# Nanobody replacements against an HTH domain protein

Target, an HTH domain protein: MGSPGRKPTVADEDILAVFRQASDPVLTTQEVSNELEIGHRGTFDRLKKLVEMDDLSMKKVGDTGAVWWYPAALRNKYQS

Starting nanobody (VHH): QVQLVESGGGSVQAGGSLRLSCAASGSDYDIIIVGWFRQAPGKEREGVAALVVEDGSAYYADSVKGRFTVSLDNAKNTVYLQMNSLKPEDTALYYCAAQVVGPDGSKVSSGFGYWGQGTQVTVSA

In silico complex, binder last:
């Protein structure tokens, strides 16, 4: 009997929660990937989509790296 | 390696203003975010404000929002904390701190890895 509900399903809100729960204000793709059941490339693609939707912000660093931050989470961390 | 030096602390009466400076020096690293923190005697260090260098976005603790403003002078590699309408409760040792990334795009350290020595702000009633 298959168990579809046990397969990891990562919603956008699960990704944003990584930023809300992190102590670091800015995260690398690998740091986000470590908190999700998604590989590095899949995480990058999901984070890029969230930037396109204006949920996240990012900066390219070096040749292939990126750092990401969630403005709403930063507002909450410093507002509280 | 990055070095941060705070200045601008001092004593003022309640209602007064001070501007703190956080001058950054060093090479081969990009500062991504600068945070201002404070610690009053007997209390835990708390975040006060933050500035994301890339886009100039600023974030504030509720206790200082509307009174403090963080800004950046790129030409001087200096972040400022303008503190207006100061209250005795603002008395603390103020630190700036930075999260940086190296030239290969990796973070040098988790969180705020570089800290200044601090500058004292004292607000008398």
């Amino acid at each position: 009997m298959g168990s579809p509900g046990r397969k990891p399903t990562v919603a956008d809100e699960d990704i944003l929660a990584v930023f809300r729960q992190a102590s670091d204000p800015v995260l690398t793709t690998q740091e986000v990937s470590n908190e999700l059941e998604i590989g590095h490339r899949g995480t990058f693609d999901r984070l890029k989509k969230l930037v396109e939707m204006d949920d996240l912000s990012m900066k390219k660093v070096g040749d292939t790296g990126a750092v990401w931050w969630y403005p709403a989470a930063l507002r909450n961390k410093y507002q509280s | 390696q990055v070095q941060l030096v705070e200045s601008g602390g001092g004593s003022v009466q309640a209602g007064g203003s001070l501007r703190l400076s956080c001058a950054a020096s060093g090479s081969d690293y990009d500062i991504i975010i600068v945070g201002w923190f404070r610690q009053a005697p007997g209390k835990e260090r708390e975040g006060v404000a933050a500035l994301v260098v890339e886009d100039g976005s600023a974030y504030y603790a509720d206790s200082v929002k509307g009174r403090f403003t963080v800004s950046l002078d790129n030409a001087k590699n200096t972040v400022y904390l303008q503190m207006n309408s100061l209250k005795p409760e603002d008395t603390a040792l103020y630190y700036c701190a930075a999260q940086v990334v190296g030239p290969d795009g990796s973070k040098v350290s988790s969180g705020f890895g570089y800290w200044g020595q601090g500058t004292q702000v004292t607000v008398s009633a």

The site has three parts. A target loop places acidic Asp24 beside nonpolar Pro25 and Val26, with Glu31 on a nearby helix. The target's strands present Lys59, Val61, Val67 and Trp69, and a helical stretch presents Pro71, Leu74, Arg75 and Tyr78. The nanobody's CDR3 lies mainly against the loop, CDR1 spans the loop and strands, and CDR2 reaches from the strands to the helical stretch.

All structures and binding effects here come from computation, not from experiment. Residues are numbered sequentially along each chain, without an antibody numbering scheme. Each mutant is made from and compared with the reference, the best design so far.

## Ser110Arg

Ser110Arg leaves the modelled interaction about as strong as before. Ser110, in CDR3, hydrogen bonds to target Asp24, whereas arginine only grazes that residue. Although the charges are complementary, no salt bridge appears, and the starting design remains the reference.

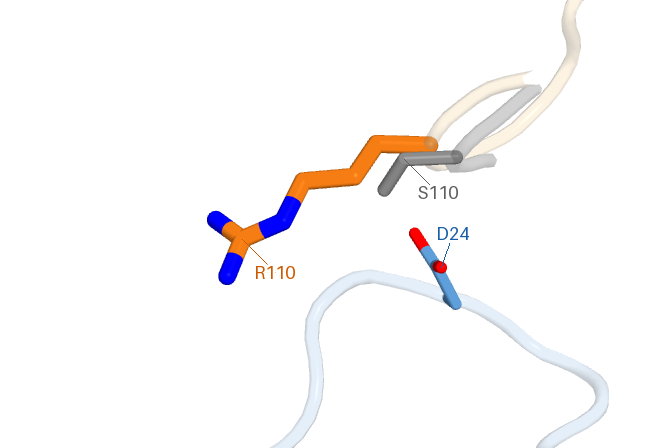
Ser110Arg beside target Asp24, with the old side chain in gray, the new one in orange and the target in blue. Throughout, dashed lines are the polar contacts of just the one model drawn; a bond that most other predictions lack is treated as absent in the text.

## Tyr59Ile

With Tyr59Ile, the predicted interaction is essentially unchanged. Tyr59, in CDR2, rests against target Pro71, Leu74, Arg75 and Tyr78. Isoleucine gives up Pro71 but keeps the other three, which suggests that a branched hydrophobic side chain can stand in for the aromatic ring. The reference keeps tyrosine.

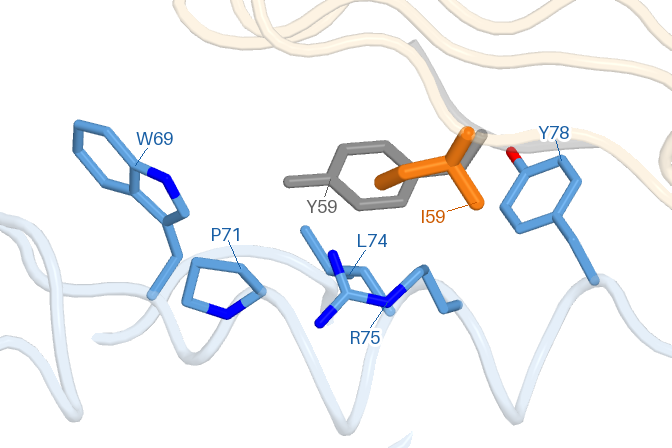
Tyr59Ile with target Trp69, Pro71, Leu74, Arg75 and Tyr78.

## Ser110Asn

Ser110Asn makes no appreciable difference to the modelled interaction. The serine's hydrogen bond to target Asp24 gives way to faint contact with Asp24 and Glu31, while binder Asp62, in the framework, picks up target Ser80. Once again the hydrogen bond looks dispensable. The replacement is not kept.

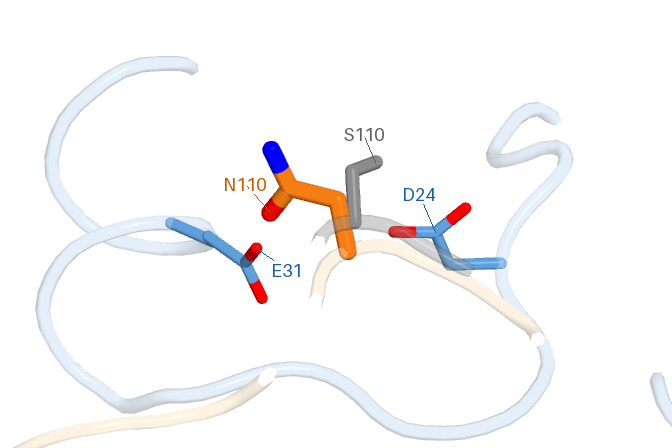
Ser110Asn with target Asp24 and Glu31.

## Val52Gly

Val52Gly makes the modelled interaction much weaker. In the reference, Val52 of CDR2 sits against the indole ring of target Trp69. The mutant cannot be placed reliably on the target, so its contacts are unknown. Glycine removes the nonpolar side chain and makes the backbone more flexible, and either effect could account for the loss. Valine stays.

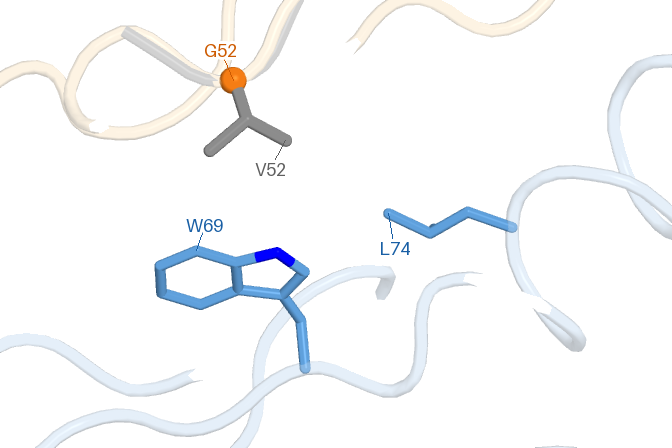
Val52Gly laid onto the reference's pose, with target Trp69 and Leu74.

## Ser110Pro

The computed interaction holds steady with Ser110Pro. Proline cannot make the serine's hydrogen bond and only brushes target Asp24, while binder Lys107 gains packing against target Glu31. Three quite different replacements now behave like serine, so this side chain seems to contribute little. The reference is unchanged.

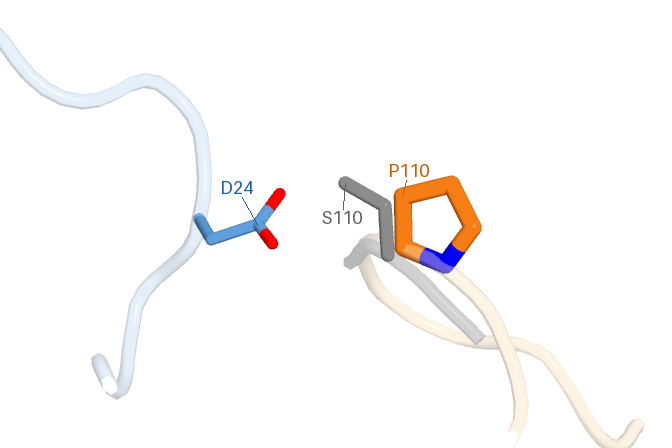
Ser110Pro beside target Asp24.

## Gln99Ile

With Gln99Ile, the modelled interaction gets much stronger. Gln99, in CDR3, lies against target Pro25 and Val26 and hydrogen bonds to the Val26 backbone. Isoleucine keeps both packing contacts without the bond. Elsewhere, binder Ile32 gains packing with target Trp69 and binder Lys107 with target Glu31, while binder Phe112 leaves target Pro25.

The likely reason for the gain is that proline and valine form a nonpolar patch better matched by a hydrocarbon. A glutamine amide must shed water to sit there, and one hydrogen bond may not repay that cost. This mutant becomes the reference.

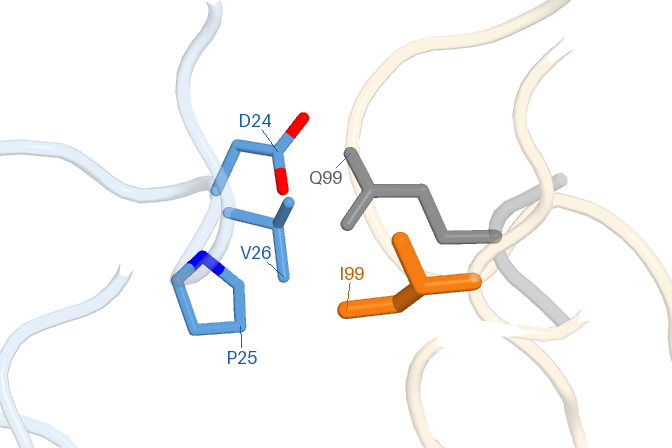
Gln99Ile with target Asp24, Pro25 and Val26.

## Asp104Gly

Asp104Gly has little effect on the predicted interaction. Asp104, in CDR3, has no consistent partner on the target, and glycine comes only into light contact with target Val61 and Gly65. The acidic side chain appears unnecessary, but removing it brings no advantage, so it is retained.

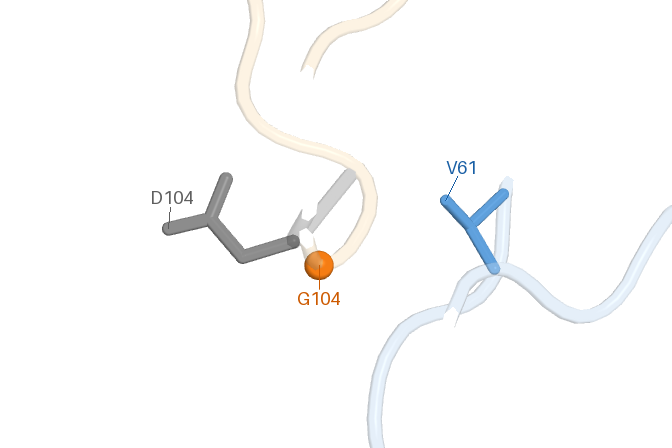
Asp104Gly near target Val61.

## Gly105Ile

The modelled interaction gets weaker with Gly105Ile. Gly105, in CDR3, only skims target Thr28 and Val61, whereas isoleucine packs against both and against target Gly65 and Ala66. Binder Val108 also reaches Thr28. In exchange, binder Ile32 loses target Val67, binder Ile33 loses target Leu74, and binder Lys107 loses its salt bridge to target Asp24.

The added bulk may shift the binder enough to trade valuable contacts for less useful local ones. The replacement is dropped.

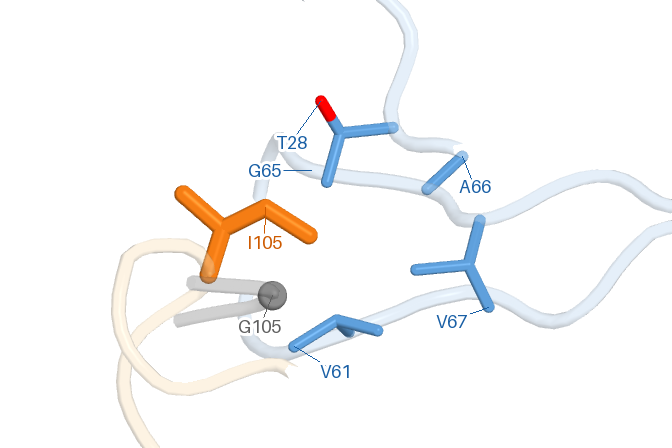
Gly105Ile with target Thr28, Val61, Gly65, Ala66 and Val67.

## Tyr59Arg

Tyr59Arg leaves the computed interaction far weaker. In the current reference, the tyrosine contacts target Leu74, Arg75 and Tyr78, and arginine keeps only the first two. Binder Phe112 picks up Tyr78, and binder Glu54 loses its packing against target Lys59.

Losing the direct contact with Tyr78 probably matters, and a positive charge beside target Arg75 may add repulsion. The reference keeps its tyrosine.

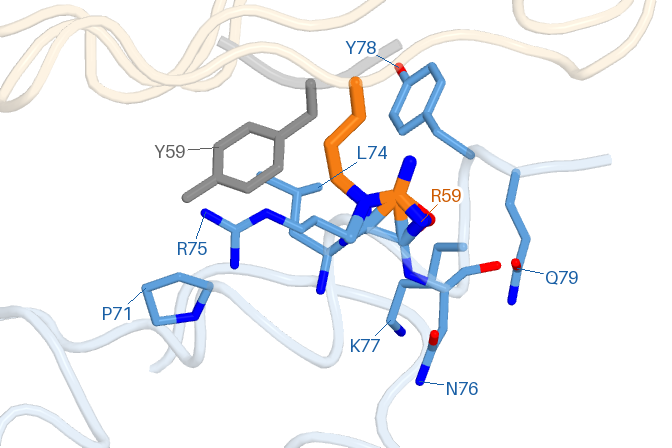
Tyr59Arg with target Pro71 and the stretch from Leu74 to Gln79.

## Gly105Ser

With Gly105Ser, the modelled interaction stays about level. Serine retains glycine's light contact with target Thr28 and Val61 and extends it to Gly65 and Ala66, while binder Lys107 stops packing against Thr28. Set beside the isoleucine result, this suggests that the position has room for a small side chain but not a bulky one. Glycine remains in the reference.

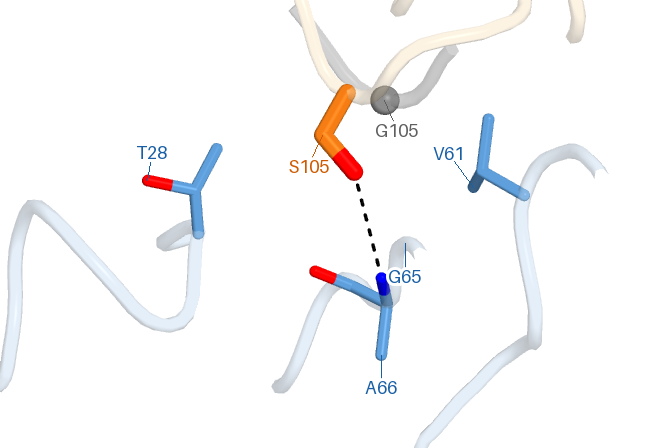
Gly105Ser with target Thr28, Val61, Gly65 and Ala66.

## Ser110Asn in the Ile99 background

Ser110Asn, now made alongside Ile99, again leaves the predicted interaction much the same. In this reference the serine is only marginally in contact with target Asp24, and asparagine forms a hydrogen bond to target Ser23. That bond may simply replace one with water, for little net gain. The replacement is not carried forward.

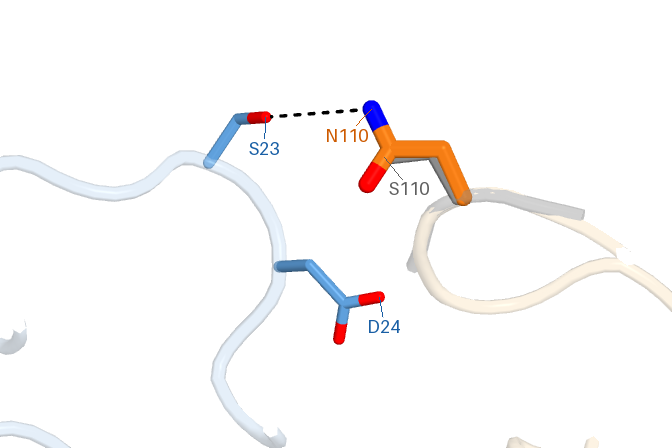
Ser110Asn with target Ser23 and Asp24.

## Asp104Pro

Asp104Pro weakens the modelled interaction. The aspartate has no lasting target contact, and proline merely grazes target Val61 and Thr64, so the contacts do not explain the result. Since glycine is tolerated here, the lost charge is an unlikely cause. Proline's ring may instead restrict the shape of CDR3. The reference stands.

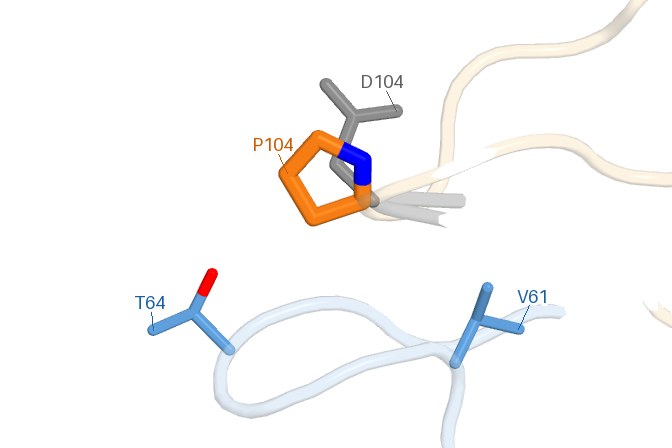
Asp104Pro near target Val61 and Thr64.

## Gly111Asn

Gly111Asn strengthens the modelled interaction. Gly111, in CDR3, hydrogen bonds through its backbone to target Asp24. Asparagine preserves that bond, packs against Asp24 and adds a hydrogen bond to the backbone of target Ser23.

A short amide side chain suits this polar end of the target loop, and the gain plausibly comes from adding a second attachment while keeping the first. The mutant, carrying Gln99Ile + Gly111Asn, becomes the reference.

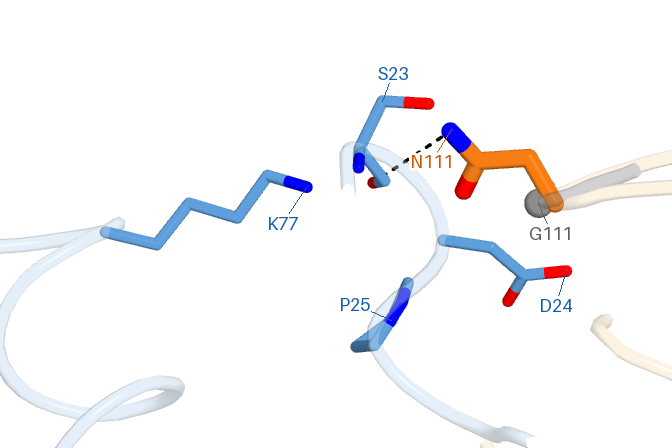
Gly111Asn with target Ser23, Asp24, Pro25 and Lys77.

## Lys107Leu

The predicted interaction becomes much weaker with Lys107Leu. Lys107, in CDR3, forms salt bridges with target Asp24 and Glu31, hydrogen bonds to the backbone of target Val26, and packs against Thr28 and Glu31. Leucine keeps only Thr28. Binder Ile32 also loses packing with target Val67, as does binder Glu54 with target Lys59, and binder Asn111 loses its bond to target Ser23.

Leucine can mimic the lysine's hydrocarbon stem but not its charged tip, which appears to anchor CDR3 between the two acidic residues. Lysine is retained.

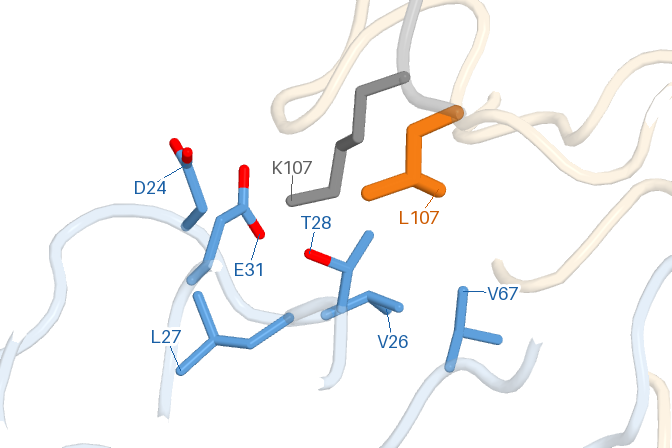
Lys107Leu with target Asp24, Val26, Leu27, Thr28, Glu31 and Val67.

## Tyr59Met

Tyr59Met gives a weaker modelled interaction. Methionine keeps the tyrosine's contacts with target Leu74 and Arg75 but loses Tyr78. That target residue instead meets binder Phe37 and hydrogen bonds to the backbones of binder Trp36 and Val48. Binder Ile33 loses target Pro25.

The new framework contacts apparently do not compensate. Methionine and arginine both lose Tyr78 and fare worse, whereas isoleucine, tested in the starting design, keeps it and holds level. This points to direct packing against Tyr78 as the useful feature. Tyrosine stays.

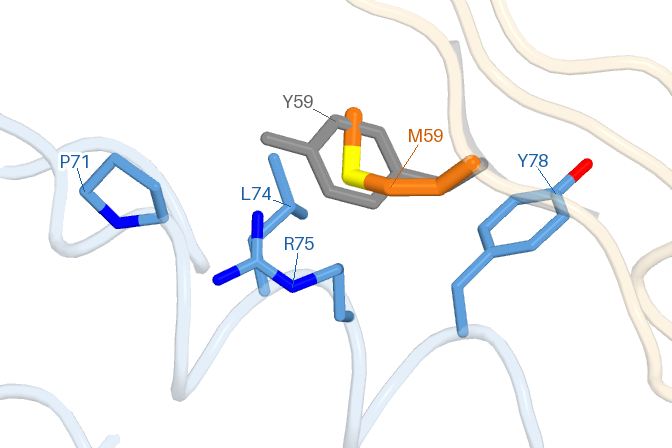
Tyr59Met with target Pro71, Leu74, Arg75 and Tyr78.

## Asp30Val

With Asp30Val, the computed interaction gets stronger. Asp30, in CDR1, lies against target Lys59 without forming a salt bridge. Valine contacts target Val61 instead, and binder Ile32 also gives up its contact with Lys59.

Pairing two nonpolar side chains on the target's strand is probably worth more than holding a carboxylate at the interface without a firm ionic bond. This mutant becomes the reference.

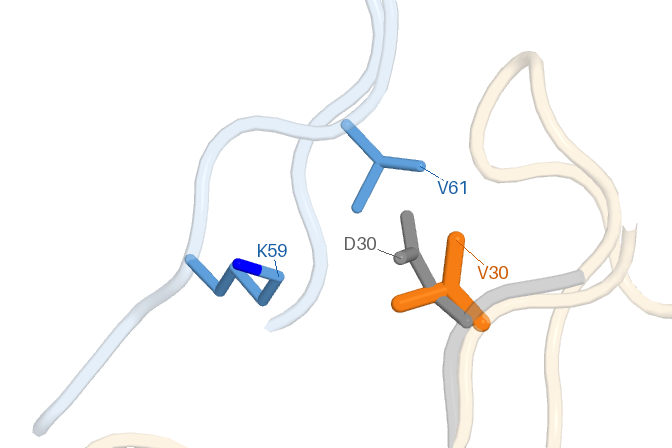
Asp30Val with target Lys59 and Val61.

## Asp30Val + Gln99Ile + Gly111Asn

The best design overall carries Asp30Val + Gln99Ile + Gly111Asn. Its modelled interaction is much stronger than that of the starting nanobody, and its interface is predicted with confidence.

Final nanobody: QVQLVESGGGSVQAGGSLRLSCAASGSDYVIIIVGWFRQAPGKEREGVAALVVEDGSAYYADSVKGRFTVSLDNAKNTVYLQMNSLKPEDTALYYCAAIVVGPDGSKVSSNFGYWGQGTQVTVSA

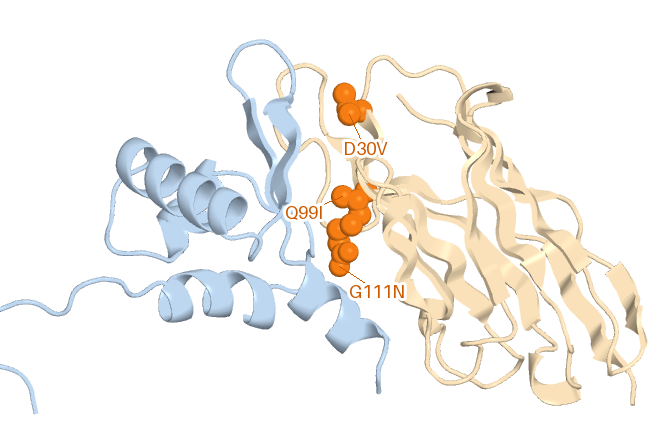
The whole final complex, with the target in pale blue, the binder in pale orange and the side chains of Val30, Ile99 and Asn111 as orange spheres.

## What this target wants from a binder

At the target loop, the predictions favor matching each patch with its own chemistry. Hydrophobic isoleucine at binder position 99 covers target Pro25 and Val26, lysine at 107 bridges target Asp24 and Glu31, and asparagine at 111 hydrogen bonds to target Ser23 and Asp24.

On the strands and helical stretch, they favor nonpolar packing. Binder Val30 meets target Val61, and binder Val52 meets target Trp69. Binder position 59 does best with a side chain that stays against target Tyr78, as tyrosine and isoleucine do. Binder Ile32, Ile33 and Val101 add further packing, and binder Glu54 forms a salt bridge with target Lys59, although no mutant tests these four.

The predictions argue against exchanging the binder's charged Lys107 for a nonpolar residue, stripping the side chain from 52, or placing arginine or methionine at 59. Bulk at 105 and proline at 104 are also disfavored, while position 110 accepts varied side chains without benefit. Added contacts alone are a poor guide: the favored replacements suit the local surface and leave the binder's anchors on target Asp24, Glu31, Trp69 and Tyr78 in place.